Fitting a minibinder to a Flavobacterium DUF5063 protein

The surface this binder covered was mostly helical: a patch of alanine, glycine and larger greasy residues, bordered by charged side chains and an acidic tail dotted with phenylalanines. It belonged to a DUF5063 domain-containing protein from Flavobacterium, and the binder was a helical design of 63 residues. All structures and outcomes here were computed, not measured in an assay.

Target sequence: MSKREKIDELPIYKKAELLFQLVESLVGILPEDDDYLEASKDFMLADAMILPAKIAGAEAGNLYSIKMQNAAIIREHAMSLYVQVGSLRFNENFSDVEYALLIRRELEEFRGLFVQWIAGFDASDHIWAEWGLFNPPGTLPPSLLDDLAEGLFNFDDVFDDFDEDIDDEFEDDEE

Starting binder: MIIEYLREKFGLSEEDVEFLEDFLEKLKDYYNRFPKLRGGESAEKLKQILIQALIETAFNLSL

Predicted structure:
Amino acid sequence: MSKREKIDELPIYKKAELLFQLVESLVGILPEDDDYLEASKDFMLADAMILPAKIAGAEAGNLYSIKMQNAAIIREHAMSLYVQVGSLRFNENFSDVEYALLIRRELEEFRGLFVQWIAGFDASDHIWAEWGLFNPPGTLPPSLLDDLAEGLFNFDDVFDDFDEDIDDEFEDDEE
Amino acid sequence: MIIEYLREKFGLSEEDVEFLEDFLEKLKDYYNRFPKLRGGESAEKLKQILIQALIETAFNLSL
Repeated sequence: MSKREKIDELPIYKKAELLFQLVESLVGILPEDDDYLEASKDFMLADAMILPAKIAGAEAGNLYSIKMQNAAIIREHAMSLYVQVGSLRFNENFSDVEYALLIRRELEEFRGLFVQWIAGFDASDHIWAEWGLFNPPGTLPPSLLDDLAEGLFNFDDVFDDFDEDIDDEFEDDEE
Repeated sequence: MIIEYLREKFGLSEEDVEFLEDFLEKLKDYYNRFPKLRGGESAEKLKQILIQALIETAFNLSL
């Protein structure tokens, strides 16, 4: 089973995908003539898209501290989504309270799956976190592992490729 | 192109490249479904987050 297939089977990943589908549907029925709701749509959609993306990214490797750092980001976006969806009940132009409550209930289930998910992370496979977060008990600062801190990356080249237009198609196999 | 750059930058295996390609396709799908007609600020912020997720994942695969 490929790594992608293993991730697709994770209960937390399936729940994140469901949350995204529900948020996308909710955003699609919200009124279009309310400037506040337009901002809320963007925040909710972004939060919902980030959840499965960061779960998959966290599962790409095995390092405890990196998985926990991703988990912290996932929690932040899930909490943001929870607050944003809940705040819709106070908007006079919003009438789909039952749908907002459904999404909040699914987020509460997501929280339970999140707790189980991070409990399964293997603390024996880790690197030291320079900011002190998520270092397993009994670990030592890695004076011998300074090369890991040199993993800094120049983003300039990546941004250009992400916006690359569709006419940059492969011609043929050349070699 | 992003994948080839990251493969060379981080020395990724063929298996890791396949994972990263599938991941990128998923991220592009999310970004393409995000509304862009109301101005680009929120879409640009999402794009930056998704690109960072891609790069961090490539780095994580290399460790």

Each candidate was built on the best design so far, called the baseline, and compared with it. Substitutions always refer to the binder.

The first candidate was D22R+L46V+N60F. D22 formed a salt bridge with target R4, L46 rested on target A46 and I50, and N60 touched target I66. Taken together, the substitutions were predicted to disfavor binding. No reliable bound structure emerged. An arginine facing target R4 may have turned attraction into repulsion, though its effect was not isolated.

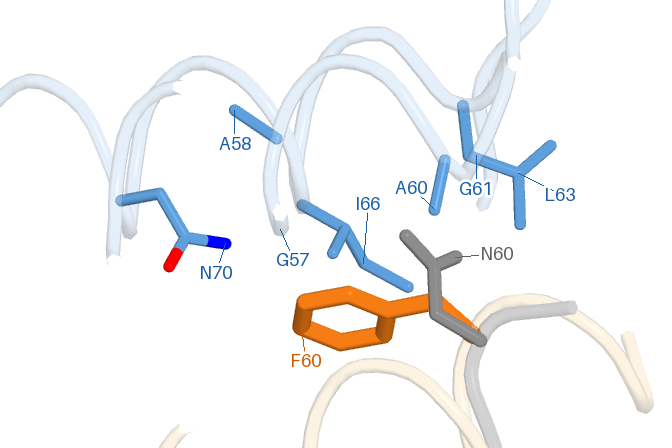
N60F, with the old side chain in gray, the new one in orange, and target residues including L63, I66 and N70 in blue. These views use one predicted model apiece and draw its polar contacts as dashes; some don't hold up in repeat predictions, and the text doesn't count them.

Y30M+K47I changed a tyrosine that hydrogen-bonded to target E17 and lay against target F20, M49 and P52, plus a lysine that touched target F162 and paired with target D163. Against the baseline, it lost on predicted binding. Its placement was uncertain, but both substitutions removed polar groups that had partners, which probably contributed.

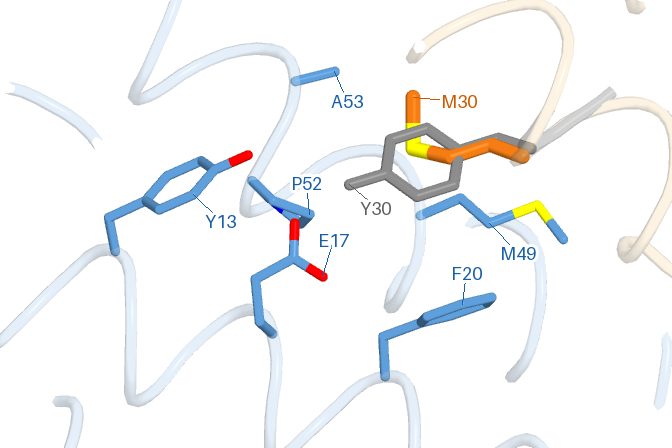
Y30M, overlaid on the baseline pose near target E17, F20, M49 and P52.

Next came Y5E+L46A+A53I. Y5 lay on target F153, L46 on target A46 and I50, and binder A53 only grazed target K54. For this trio, modelled binding was higher, and it became the baseline. I53 now packed against target A53 and K54, while binder A46 met target M49. E5 touched target F162 and D165, despite sharing the latter's charge, and Y30 gained a hydrogen bond to target Y13. Isoleucine plausibly filled space that alanine had left empty, but the credit belonged to the set.

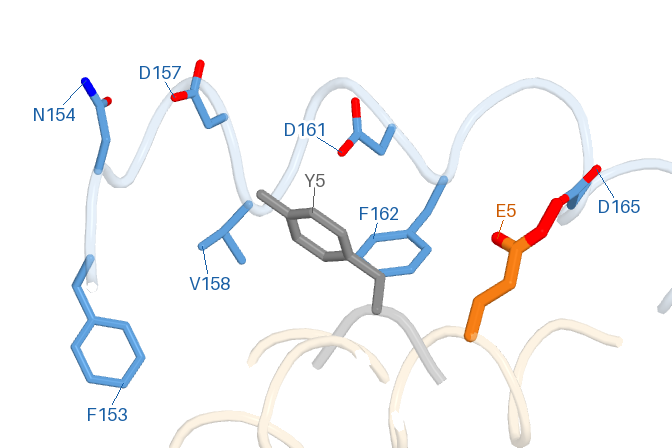
Y5E beside target F153, F162 and D165.

F19M+L50W+I53Q altered three hydrophobic contacts: F19 with target K3, I7 and A60, L50 with target M49, and I53 with target A53 and K54. With these in place, the binder was predicted to fall far below the baseline. It had no dependable pose. Tryptophan may have crowded the interface, or the other replacements may have packed less well.

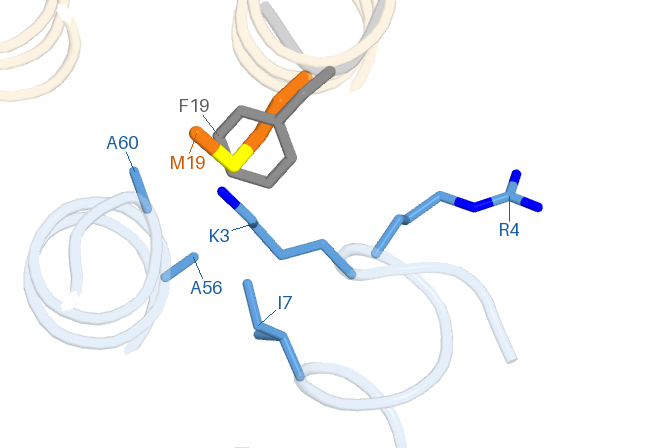
F19M, overlaid on the baseline pose near target K3, I7 and A60.

R33I+R38A+L50I replaced two arginines, salt-bridged to target E24 and D42 respectively, and the leucine on target M49. Predicted binding was about unchanged, so the baseline stayed. The binder shifted, with I33 against target F20, E24 and L45, A38 hardly in contact, and binder I50 still on target M49. New hydrophobic packing may have offset the lost salt bridges.

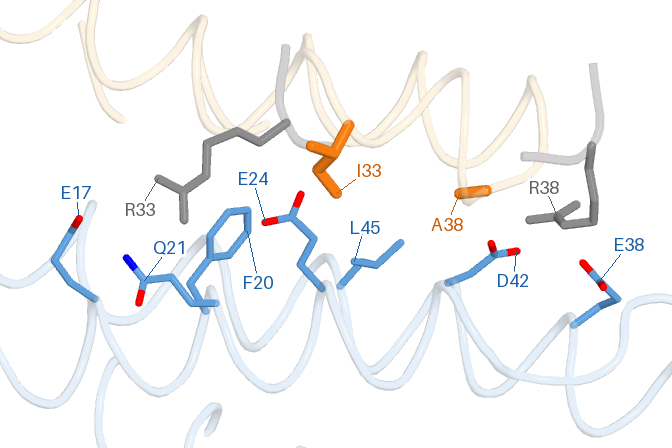
R33I+R38A with target F20, E24, D42 and L45.

In L6F+D22E+L63K, the old L6 touched target F162, D22 paired with target R4, and the binder's terminal L63 lay on target L63 and I66. The prediction classed this candidate as strongly affinity-reducing. It could not be placed with confidence, so the contacts did not reveal which substitution mattered.

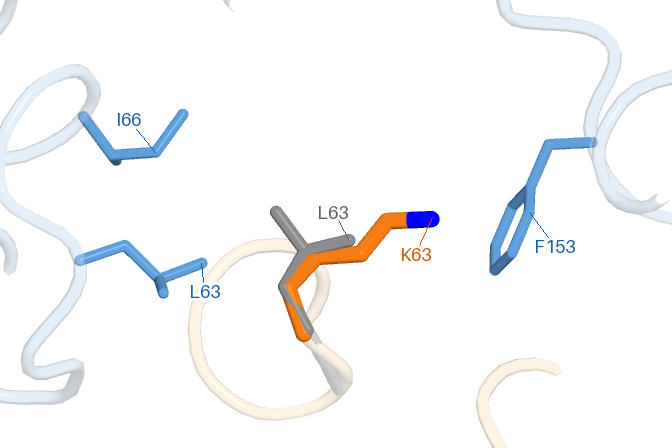
L63K, overlaid on the baseline pose near target L63, I66 and F153.

F23V+L63E changed the same terminal leucine and a ring lying over target A56 and G57. As a pair, they appeared to disfavor binding in the model. V23 held no consistent contact, and E63 only brushed target L63 and I127. Valine was probably too short to reach such small target residues, and glutamate a poor match for a greasy patch.

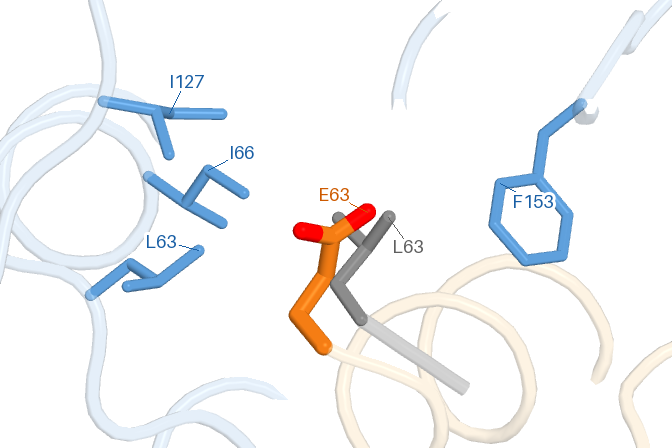
L63E beside target L63, I66 and I127.

K47I was then tried alone. In this baseline, K47 formed a salt bridge with target D167 and leaned on target F170. The candidate lost on computed binding. I47 found target F162, but that hydrophobic contact apparently could not replace a positive charge beside the acidic tail.

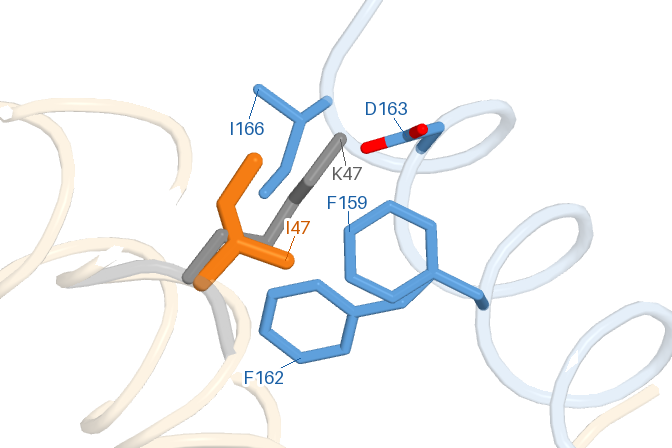
K47I near target F159, F162, D163 and I166, with the old binder overlaid on the new pose.

R33K+R38K exchanged arginine for lysine twice. R33 lay along target F20 and paired with target E24, while R38 paired with target D42. For this candidate, predicted binding was lower. K33 kept the packing without the salt bridge, and K38 had no lasting partner. Charge alone seemed insufficient, perhaps because arginine reaches farther and offers more hydrogen bonds.

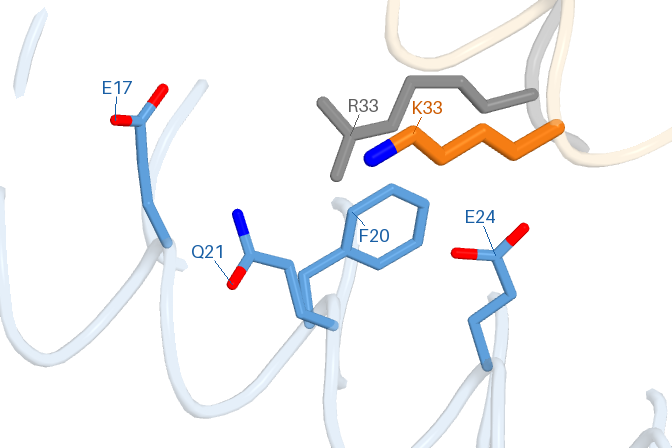
R33K with target E17, F20, Q21 and E24.

I53L+T57H involved neighbors one helical turn apart, I53 on target A53 and K54, and T57 on target G57. With both in place, the binder was expected to underperform the baseline by a wide margin. No trustworthy pose resulted. A glycine lets a partner helix approach closely, so histidine may have been too bulky there.

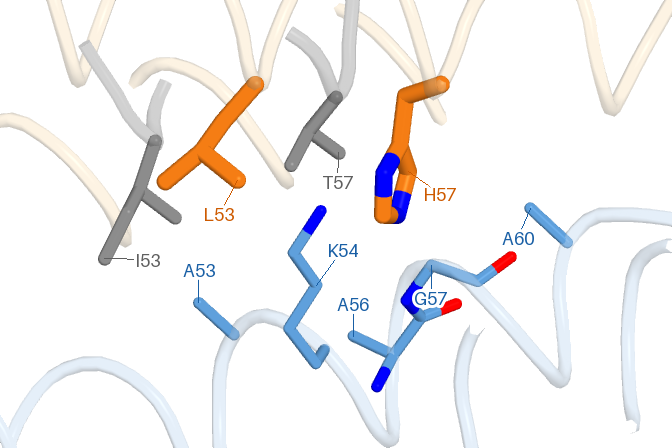
I53L+T57H facing target A53, K54 and G57.

K47I+E56P replaced the salt-bridge partners of target D167 and K54, respectively. The result was a large predicted regression from the baseline, with the binder's position unresolved. Beyond the cost already seen for K47I, proline would remove a second charge pair and could distort the third helix.

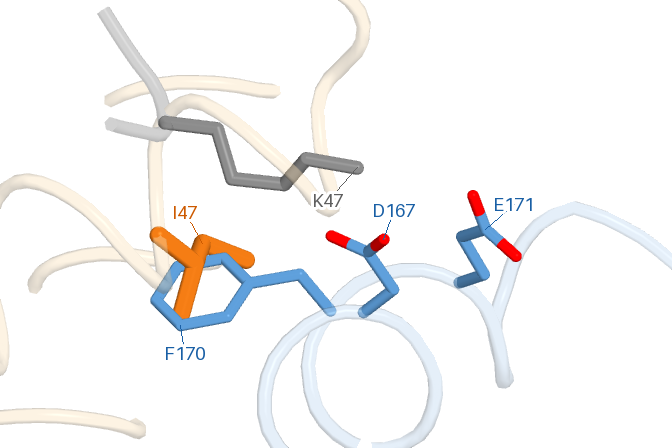
K47I, overlaid on the baseline pose near target D167, F170 and E171.

L27I+L63F changed one leucine on target A53 and another on target L63 and I66. It was classed as sharply reducing predicted affinity. Without a credible complex the cause stayed open, although both replacements were hydrophobic, which suggested that shape mattered.

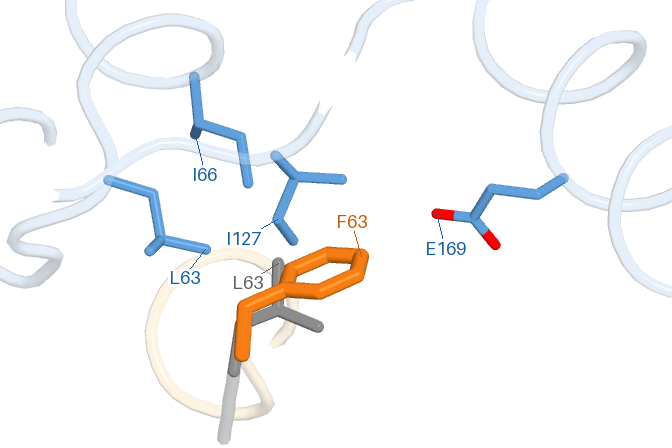
L63F beside target L63, I66 and I127.

In I55Y+L61I, the old I55 touched target F159 and L61 touched target A60. Taken together, these were predicted to favor binding, and both were carried forward. Y55 spread across target F159, F162 and I166 and hydrogen-bonded to the backbone of that F162, while I61 stayed on target A60. The tyrosine's wider contact offered a plausible reason, though neither substitution was tested alone.

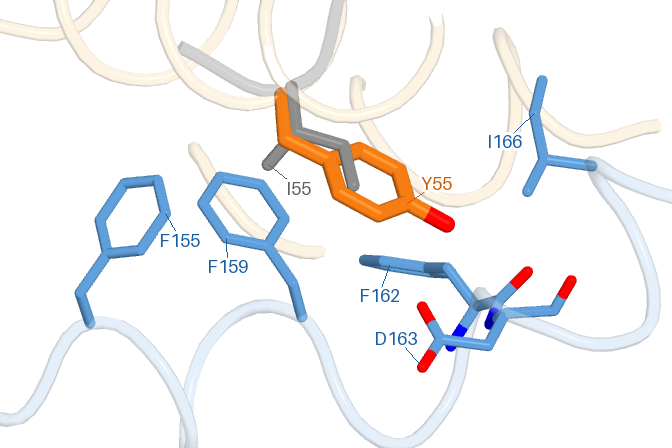
I55Y among target F159, F162 and I166.

F19G+R33P+Y55F altered that tyrosine, along with F19 on target K3, R4, I7 and A60, and R33 on target F20 and E24. Against the baseline, it lost heavily on modelled binding and had no well-defined pose. Glycine and proline both tend to destabilize helices, and all three substitutions removed groups that had contacted the target.

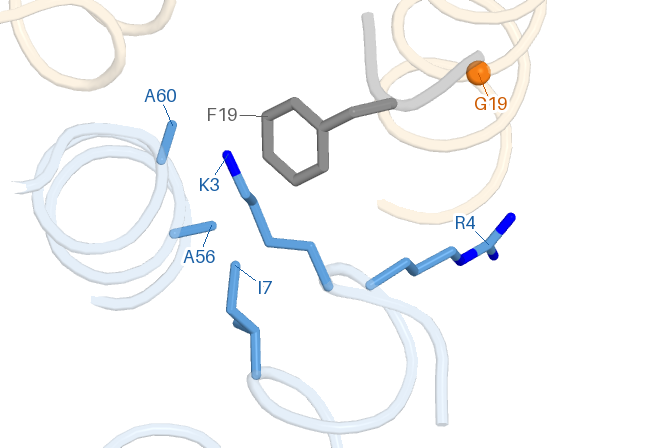
F19G, overlaid on the baseline pose near target K3, R4, I7 and A60.

L27V shortened a leucine that by now only skimmed target A53 and F170. For this single substitution, predicted binding was much lower. V27 kept just a faint contact with target F170, and binder F34 lost target A46. Those small differences hardly explained so large a drop. Valine's weaker preference for helices, or poorer packing within the binder, may have been responsible.

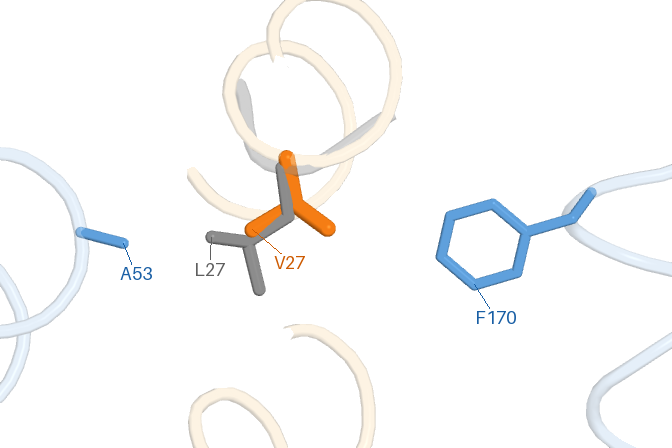
L27V with target A53 and F170.

F59Q replaced a ring that rested against target F153. With glutamine in place, the binder was predicted to underperform the baseline. Q59 made no persistent target contact, so the lost aromatic packing was the likely cost.

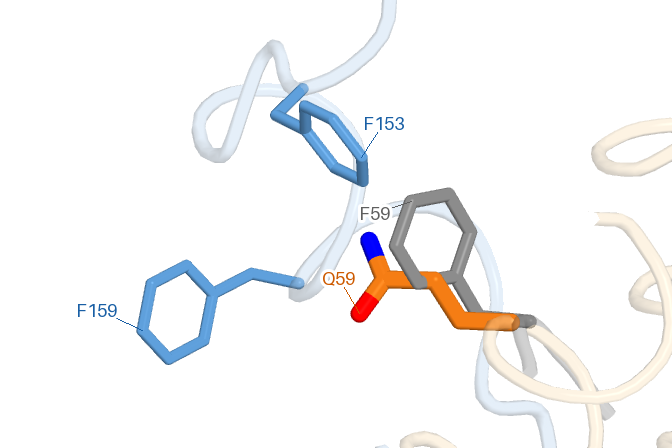
F59Q near target F153 and F159.

P35K changed a proline in the second helix that touched target L45. It brought a large predicted improvement and became the baseline. K35 itself had no stable target contact, but R33 gained a salt bridge to target E17, Y30 packed against that same glutamate, and L37 reached target E24. The benefit may have been indirect: removing proline could have let the helix settle, and lysine could suit the acidic surroundings.

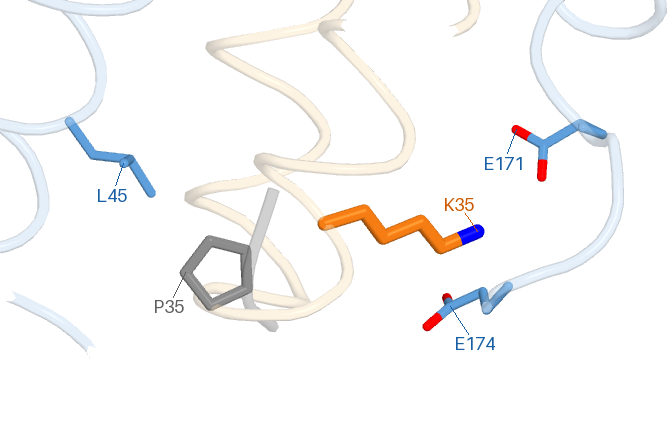
P35K with target L45, E171 and E174.

The best design overall carried Y5E+P35K+L46A+A53I+I55Y+L61I. It ranked far above the start in predicted binding, with a confidently modelled interface.

Final binder: MIIEELREKFGLSEEDVEFLEDFLEKLKDYYNRFKKLRGGESAEKAKQILIQILYETAFNISL

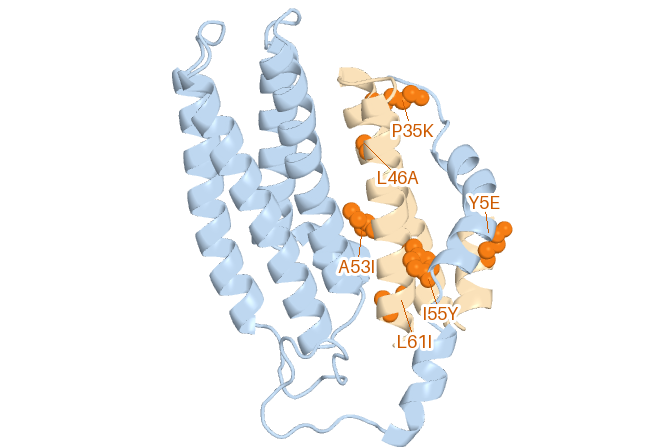
The whole final complex, with the target in pale blue, the binder in pale orange, and side chains that differ from the start as orange spheres.

Against this target, the predictions favored a hydrophobic face built on the binder's second and third helices. That meant aromatic rings at 19 and 23 over the target's small residues, leucine rather than valine at 27, and tyrosine at 30, hydrogen-bonded to target Y13 and E17. On the third helix they favored alanine at 46, compact branched residues at 53, 57 and 61, phenylalanine at 59, and tyrosine at 55, which ended up against target V158. Of these positions, only 27 and 59 were tested singly.

Around that face, the predictions favored matched charges: binder D22 and E56 opposite target R4 and K54, arginines at 33 and 38 facing acidic side chains, and K47 beside the acidic tail. Lysine was strongly preferred to proline at 35. The features to avoid, several seen only in combination, were proline or glycine within the contacting helices, lysine in place of the two arginines, extra bulk opposite target G57, and shortening the hydrophobic side chains at 19, 23 and 27.